A phenylalanine in a loop rich in aromatic residues marks the binding site on the target, the fucolectin tachylectin-4 pentraxin-1 domain-containing protein of Pleurodeles waltl. All complexes described here are computed models, and the binding outcomes are predictions, not measurements.

Target sequence: MLIAKNLAREGVARQSSQFALFPWATAARAIDGNRKQDFQRSSCTHTGPDRAPWWRLDLKQPRTVGAVVVYNRNDCCQPRLEGADIRVGNSPDNNNPSCGSFSPLGVYYNLRFCCDGLVGRYVSVVIPNRKDFLTLCEVEVYGP

Starting minibinder, 77 residues: QNVDLVPKMSPEEIEKNASELVEMIRSGDILALSVFIEFLKKVKEVRGVTFLTALLNRFKDDLSREDLAVIKREVGL

Folding the sequences together gives this model.
């Protein structure tokens, strides 16, 4: 049985902003391999209250992406990901094809997005069209 | 530990961070109230009670009566 390789561990992450009072909650926390979803355990990212906040992973080169798995915060605030869009492509401004989005009517702890072999250097999570905080506890990226 | 940045903040930076914490409280972040209280304790220590009182007055309409009561009790107002 082959163990699927998480491509995210090889990349570099950035986010739209850093909440100053949570200096540990950097963009890199989403790719450190720690799937713990309780924010108090200090393994999640946290932006400030940005309009259309985003998190972006640079895979360093274009990769074929089969799936993206997103681990949401589970201690509160799950609705922050409502409508969040998962994108894969080659534009660093996050204007890339969508793999799918979180439903605006659900509570999500984690979700797997099938990206159908989209090719991209960048994987991003974008909350479109509102002022909000973006928190991500882990993002995993798998090939086909 | 994160409040150790307060001595280096300008009054404008203090207000910006306070505003962001208030927005987190309003959105139901379970950690935000305790972080705000610790932040305000440090603001009182660094800038004094007159500054703290003015700062809280700017956000009084953005916080519940219950939260304001807890905040005032914990920071010694």
């Amino acid at each position: 049985m082959l163990i699927a390789k998480n491509l995210a561990r090889e990349g570099v992450a950035r986010q739209s902003s850093q909440f100053a009072l949570f200096p540990w909650a950097t963009a890199a926390r989403a790719i450190d391999g720690n799937r713990k979803q309780d924010f108090q355990r200090s393994s999640c990212t946290h932006t400030g209250p940005d309009r259309a906040p985003w998190w972006r992973l640079d895979l360093k080169q274009p990769r074929t992406v089969g799936a993206v798995v997103v681990y949401n915060r589970n201690d509160c605030c799950q609705p922050r990901l409502e409508g969040a869009d998962i994108r894969v492509g080659n534009s660093p401004d996050n204007n890339n094809p969508s793999c799918g989005s979180f439903s605006p009517l659900g509570v999500y702890y984690n979700l797997r997005f099938c990206c159908d072999g989209l090719v991209g250097r960048y994987v991003s999570v974008v909350i479109p069209n509102r002022k909000d905080f973006l928190t991500l506890c882990e993002v995993e990226v798998y090939g086909p | 530990q994160n409040v150790d940045l307060v001595p280096k903040m300008s009054p404008e930076e203090i207000e910006k961070n306070a505003s962001e914490l208030v927005e987190m409280i309003r959105s139901g972040d379970i950690l935000a109230l305790s972080v705000f209280i610790e932040f305000l304790k440090k603001v009182k220590e660094v800038r004094g009670v007159t500054f703290l009182t003015a700062l809280l007055n700017r956000f009084k309409d953005d916080l519940s009566r219950e939260d304001l009561a807890v905040i005032k009790r914990e920071v010694g107002l």

That residue, target Phe22, forms a hydrophobic surface with Phe19, Leu21, Trp24 and Phe133, bordered by the charged Arg73, Asp75 and Arg80. The binder meets it mainly through helices 2 and 3 and the loop between them. Each round makes one change to the reference, the best design so far.

## Round 1: S27E

Binder Ser27, in helix 2, only grazes target Arg80 and Phe133. In the modelled complex, the S27E variant binds far more favorably than the starting design and becomes the reference. Glu27 takes over from binder Asp29 a contact with target Cys77 and a salt bridge to Arg80. Reaching Arg80 probably outweighs the nearby like charge of target Asp132.

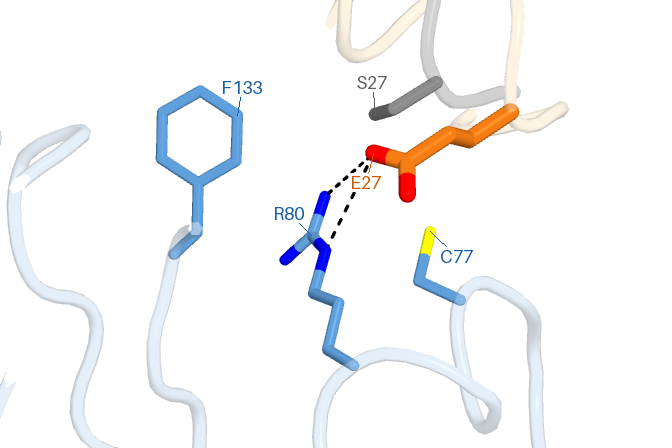
S27E, with the old side chain gray, the new one orange, and target Cys77, Arg80 and Phe133 blue. These views use one predicted model apiece and draw its polar contacts as dashes; the discussion ignores those that don't recur across predictions.

## Round 2: E20D

Binder Glu20, in helix 2, rests against target Phe19 and Pro49. E20D presumably makes the binder superior to the reference, and is carried forward. Asp20 keeps both contacts and adds target Phe133, suggesting that the shorter acid fits more neatly.

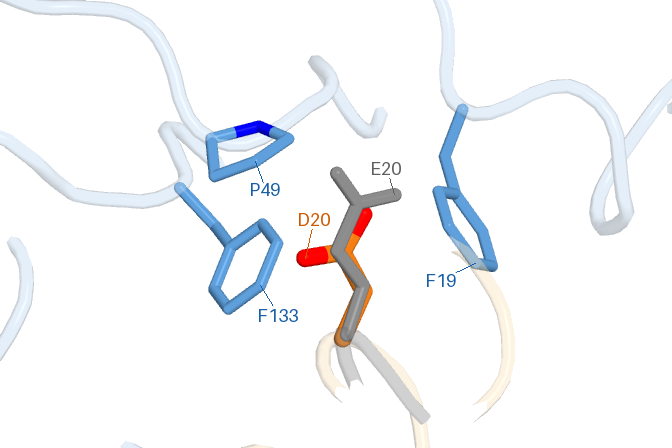
E20D with target Phe19, Pro49 and Phe133.

## Round 3: V70E

Binder Val70, in helix 5, has no stable contact with the target. The sequence containing V70E is predicted to bind about as tightly, and the reference stands. Glu70 also lies away from the interface, which likely explains the result.

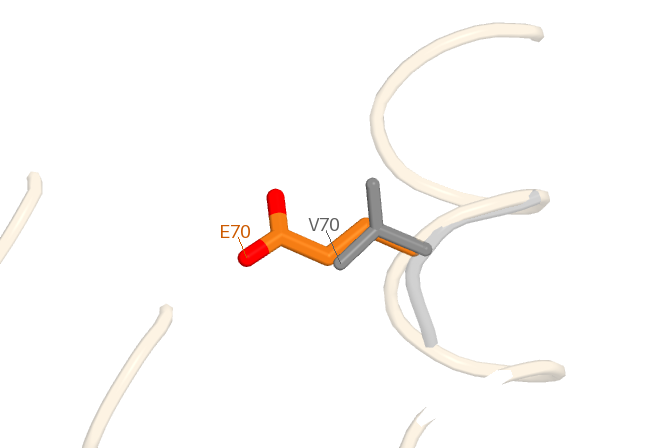
V70E, with no target residue close enough to draw.

## Round 4: M24L

Binder Met24, in helix 2, sits among target Phe19, Phe22, His46 and Phe133. There is reason to expect that M24L makes binding much weaker, and it is discarded. Leu24 has the same partners, but binder Leu21 loses target Phe22 and binder Glu27 loses target Cys77. The branched side chain may shift how the helix sits.

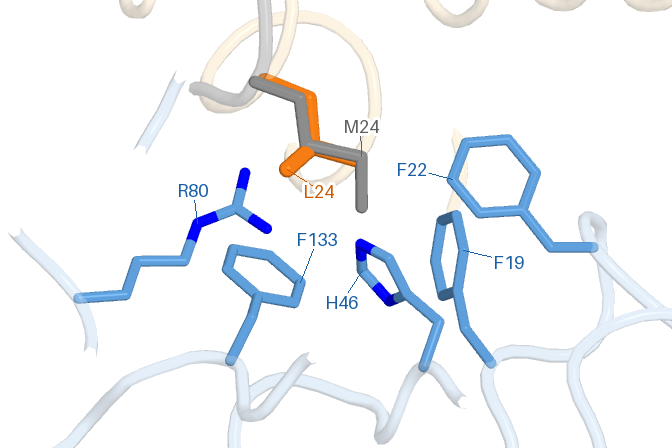
M24L with target Phe19, Phe22, His46, Arg80 and Phe133.

## Round 5: L31V

Binder Leu31, in helix 3, lies against target Trp24, Phe39 and Gln40. For L31V, we expect stronger binding, and the variant becomes the reference. Val31 retains these partners, while binder Asp29 regains target Cys77. A smaller hydrophobic group may let the adjacent loop settle closer.

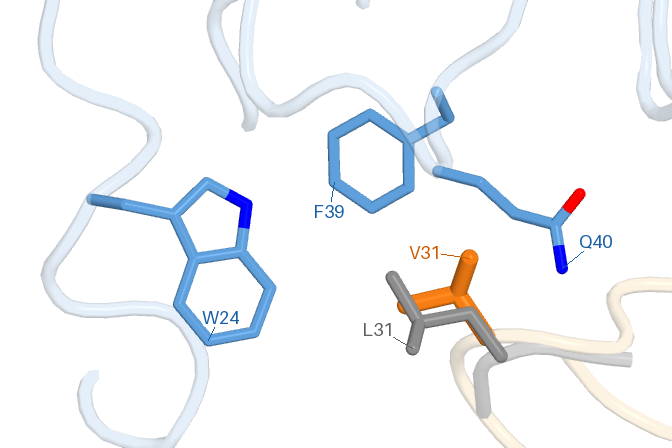
L31V with target Trp24, Phe39 and Gln40.

## Round 6: V31N

V31N puts an amide where binder Val31 meets target Trp24, Phe39 and Gln40. Predicted engagement of the target wanes sharply, so valine stays. The variant cannot be placed reliably, leaving its contacts unknown. Burying a polar group against aromatic rings is plausibly costly.

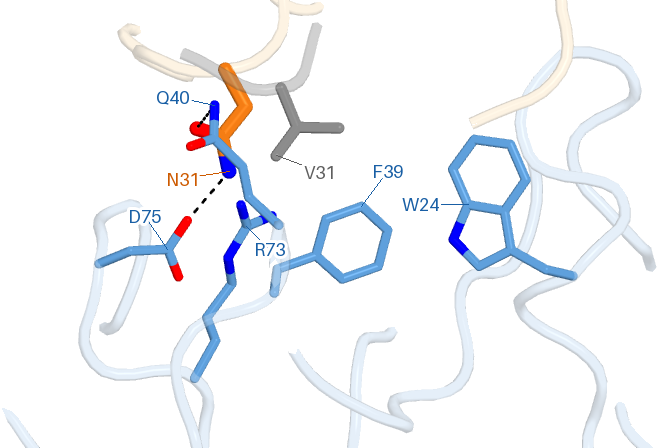
V31N with target Trp24, Phe39, Gln40, Arg73 and Asp75.

## Round 7: N2I

Binder Asn2, in helix 1, touches target Leu21 and Pro23 and hydrogen-bonds to that leucine's backbone. In the model, the N2I variant binds about as favorably as the reference and is not adopted. Ile2 loses the bond and only brushes target Leu21, so these contacts seem to contribute little.

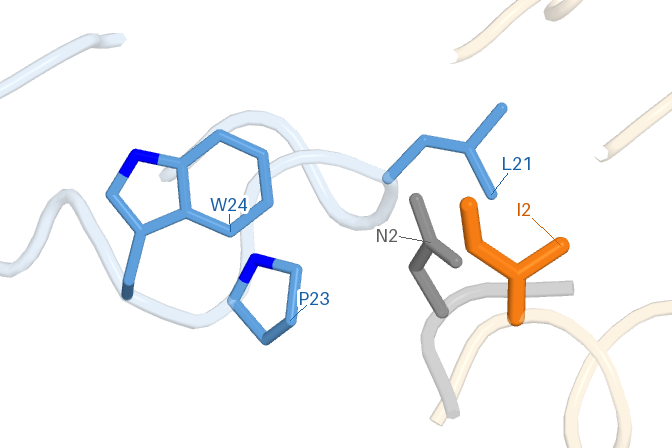
N2I with target Leu21, Pro23 and Trp24.

## Round 8: D29M

Binder Asp29, in the connecting loop, forms a salt bridge with target Arg73 and touches Cys76 and Cys77, close to the like-charged Asp75. D29M presumably makes the binder far inferior to the reference, and is rejected. No dependable model of the complex emerges, but losing the charge that pairs with Arg73 is a likely cause.

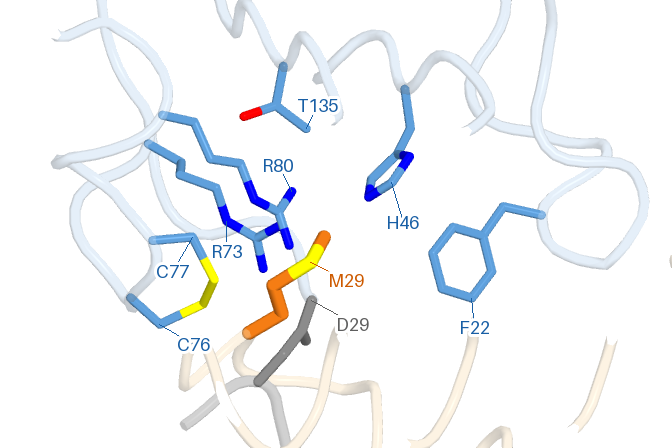
D29M laid onto the earlier design's pose, with target Phe22, His46, Arg73, Cys76, Cys77, Arg80 and Thr135.

## Round 9: M24F

M24F places a ring where binder Met24 contacts target Phe19, Phe22, His46 and Phe133. This sequence is predicted to bind much more loosely and is dropped. Phe24 trades target Phe22 for Arg80, binder Glu23 loses target Phe133, and binder Lys16 nears the like charge of target Lys131. The rigid ring probably fits the pocket poorly.

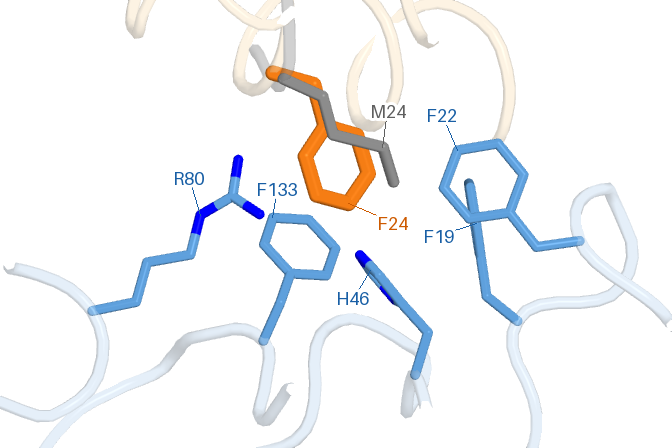
M24F with target Phe19, Phe22, His46, Arg80 and Phe133.

## Round 10: E27M

Binder Glu27 pairs with target Arg80, touches Cys77 and lies near Asp132. E27M is expected to make binding neither stronger nor weaker, so glutamate remains. Met27 lies along Cys77 and Arg80. This packing, with relief from Asp132 repulsion, may offset the lost salt bridge.

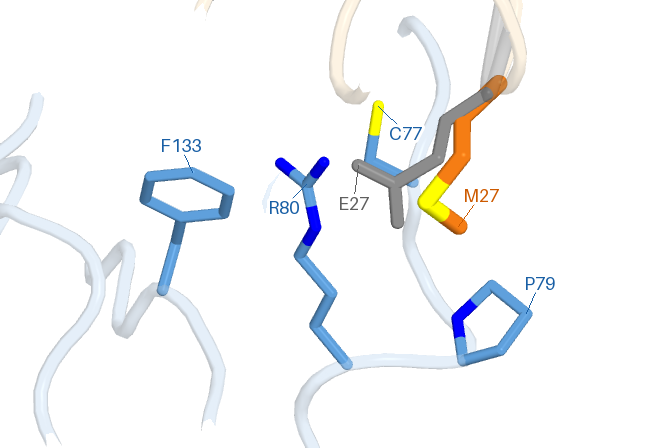
E27M with target Cys77, Pro79, Arg80 and Phe133.

## Round 11: E27D

E27D shortens the binder acid that reaches target Cys77 and Arg80. We expect binding on par with the reference, which is retained. Asp27 keeps the salt bridge but withdraws from both Cys77 and target Asp132, effects that may cancel.

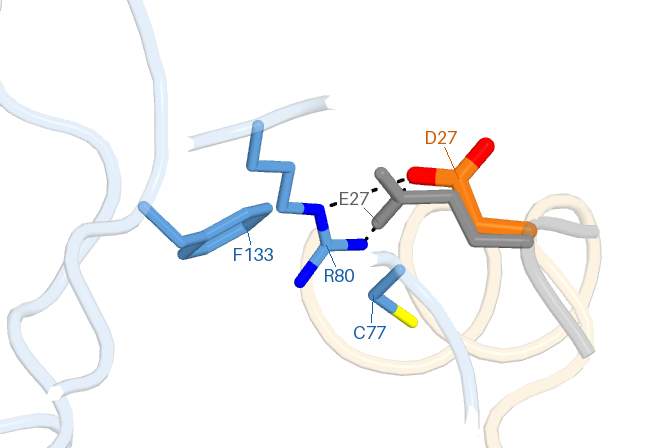
E27D with target Cys77, Arg80 and Phe133.

## Round 12: A32G

Binder Ala32, in helix 3, makes only glancing contact with target Phe22. Computed engagement weakens with A32G, and alanine is kept. Gly32 still skims Phe22, but binder Val31 loses target Trp24. Glycine may loosen the helix that positions this valine.

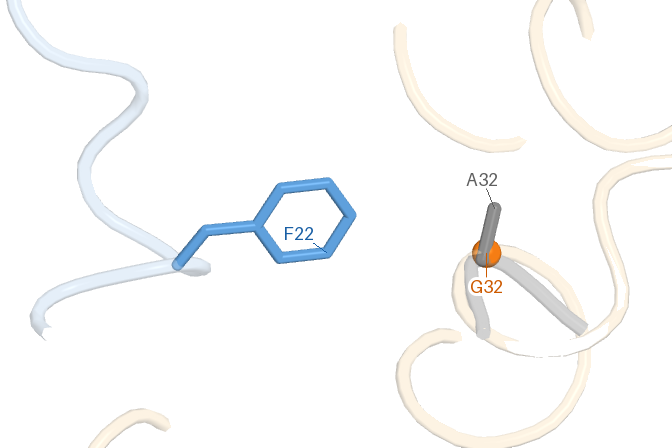
A32G with target Phe22.

## Round 13: N2W

N2W puts a large ring in place of binder Asn2, which contacts target Leu21 and Pro23. The modelled variant binds about as favorably as the reference, which stands. Trp2 touches both residues without the backbone hydrogen bond, again suggesting a tolerant position.

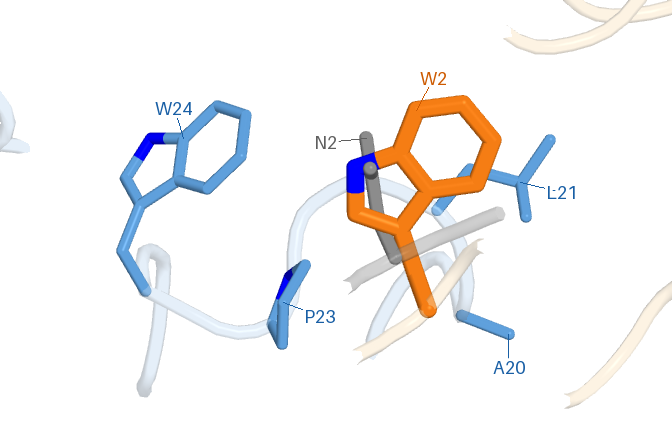
N2W with target Ala20, Leu21, Pro23 and Trp24.

## Round 14: I30L

Binder Ile30, in helix 3, leans on target Gln40. I30L presumably leaves the binder level with the reference, and is not carried forward. Leu30 has no persistent target contact, implying that the Gln40 contact is dispensable here.

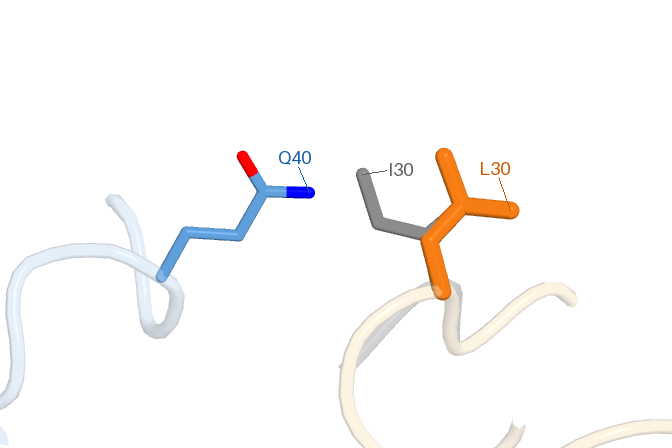
I30L with target Gln40.

## Round 15: N17Y

Binder Asn17, in helix 2, touches target Leu21. The sequence containing N17Y is predicted to bind more loosely and is set aside. Tyr17 keeps that contact and adds target Phe19 and Ala20, so the contacts alone do not explain the decline.

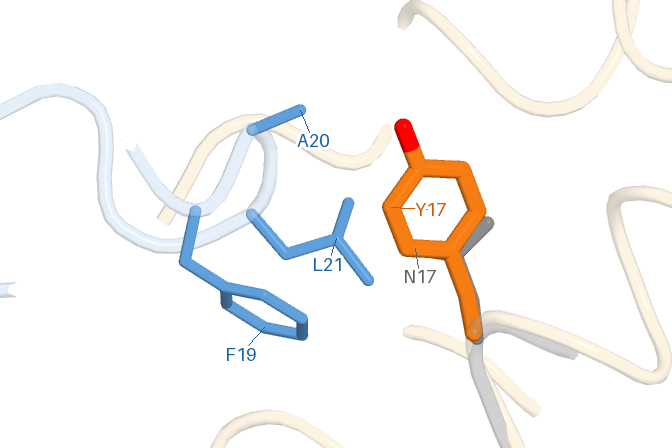
N17Y with target Phe19, Ala20 and Leu21.

## Round 16: E27V

E27V introduces a short, branched group where binder Glu27 meets target Cys77 and Arg80. There is reason to expect weaker binding, and the reference holds. Val27 scarcely reaches either residue, apparently offering neither the salt bridge of the acids nor the packing of methionine.

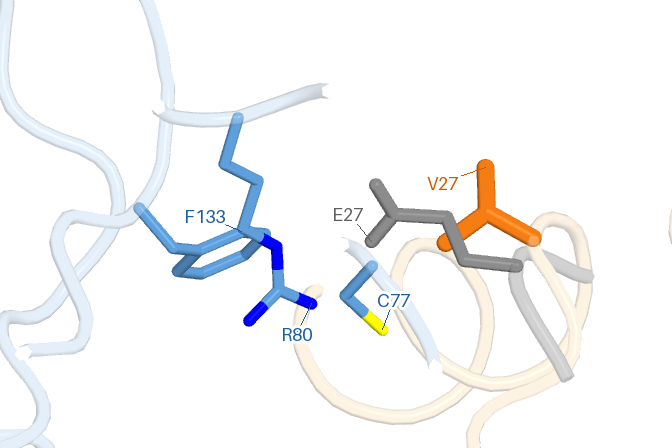
E27V with target Cys77, Arg80 and Phe133.

## Round 17: D20M

In the current reference, binder Asp20 contacts target Phe19 and Pro49 but no longer Phe133. For D20M, we expect weaker binding, so aspartate stays. Met20 has the same partners, leaving the cause unclear, though a preference for a short side chain would fit both this result and that for glutamate.

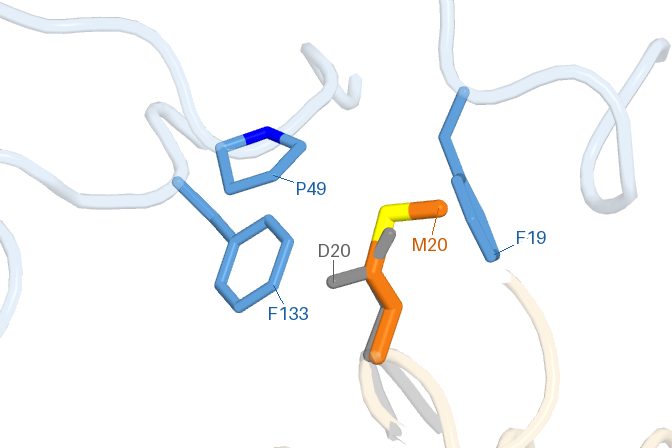
D20M with target Phe19, Pro49 and Phe133.

## Round 18: E23Q

Binder Glu23, in helix 2, rests on target Phe133. Predicted engagement persists essentially unchanged with E23Q, which is not adopted. Gln23 keeps this contact, although binder Glu27 loses target Cys77. The charge at position 23 appears unnecessary.

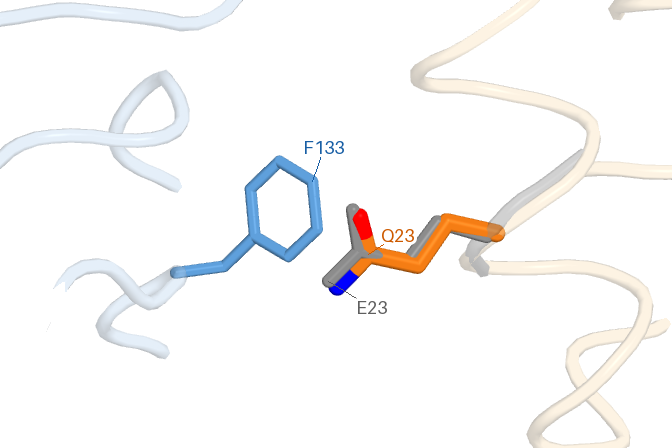
E23Q with target Phe133.

## Round 19: M24L

M24L, now made in a binder carrying Val31, replaces the methionine lodged among target Phe19, Phe22, His46 and Phe133. In the model, the variant binds less favorably than the reference and is discarded. Leu24 keeps those partners, but binder Glu27 and Asp29 both lose target Cys77. Leucine again seems to disturb neighboring contacts.

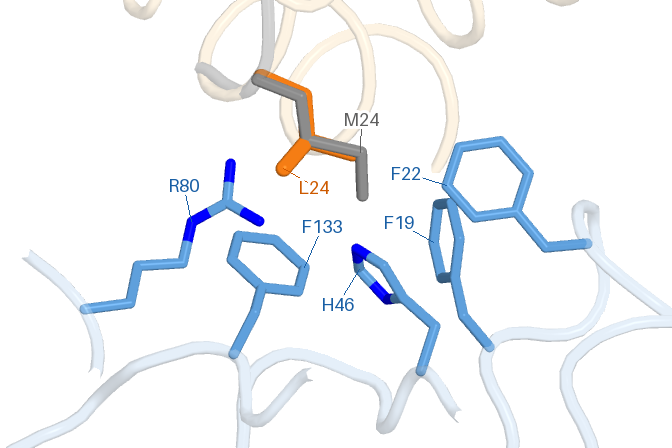
M24L with target Phe19, Phe22, His46, Arg80 and Phe133.

## What the predictions favor

The best design is S27E+E20D+L31V. It is predicted to bind far more strongly than the starting design, and its interface is modelled with confidence.

Final sequence: QNVDLVPKMSPEEIEKNASDLVEMIREGDIVALSVFIEFLKKVKEVRGVTFLTALLNRFKDDLSREDLAVIKREVGL

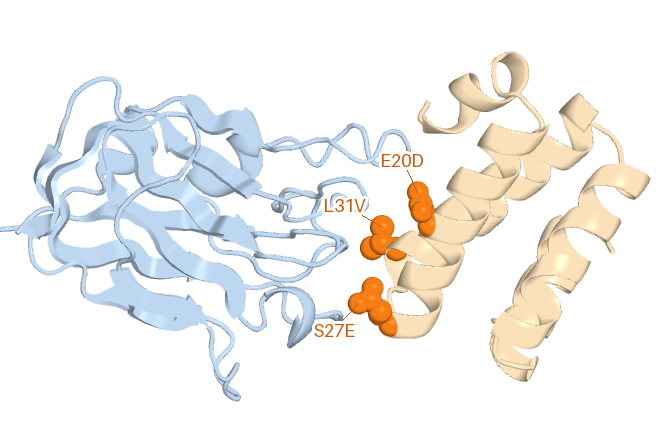
The final complex, with the target pale blue, the binder pale orange, and side chains that differ from the start as orange spheres.

Against the target's aromatic surface, the predictions favor hydrophobic side chains of particular shapes. At binder position 24, flexible methionine suits the pocket of target Phe19, Phe22, His46 and Phe133 better than leucine or phenylalanine. At position 31, compact valine is preferred against target Trp24 and Phe39, with a helix-supporting alanine at 32. Binder Leu21, Val35 and Phe39 also cover the hydrophobic surface, but their importance is untested.

At the charged border, the predictions favor aspartate at binder position 29, paired with target Arg73, and a side chain at 27 that engages target Arg80 by charge (glutamate or aspartate) or by packing (methionine). Beside target Phe19 and Pro49, aspartate is the best residue tried at binder position 20.

Binder positions 2, 23, 30 and 70 tolerate the changes tried, without predicted gain. The models argue against serine or valine at 27, methionine at 20 or 29, asparagine at 31, glycine at 32 and tyrosine at 17, even though that tyrosine touches more of the target.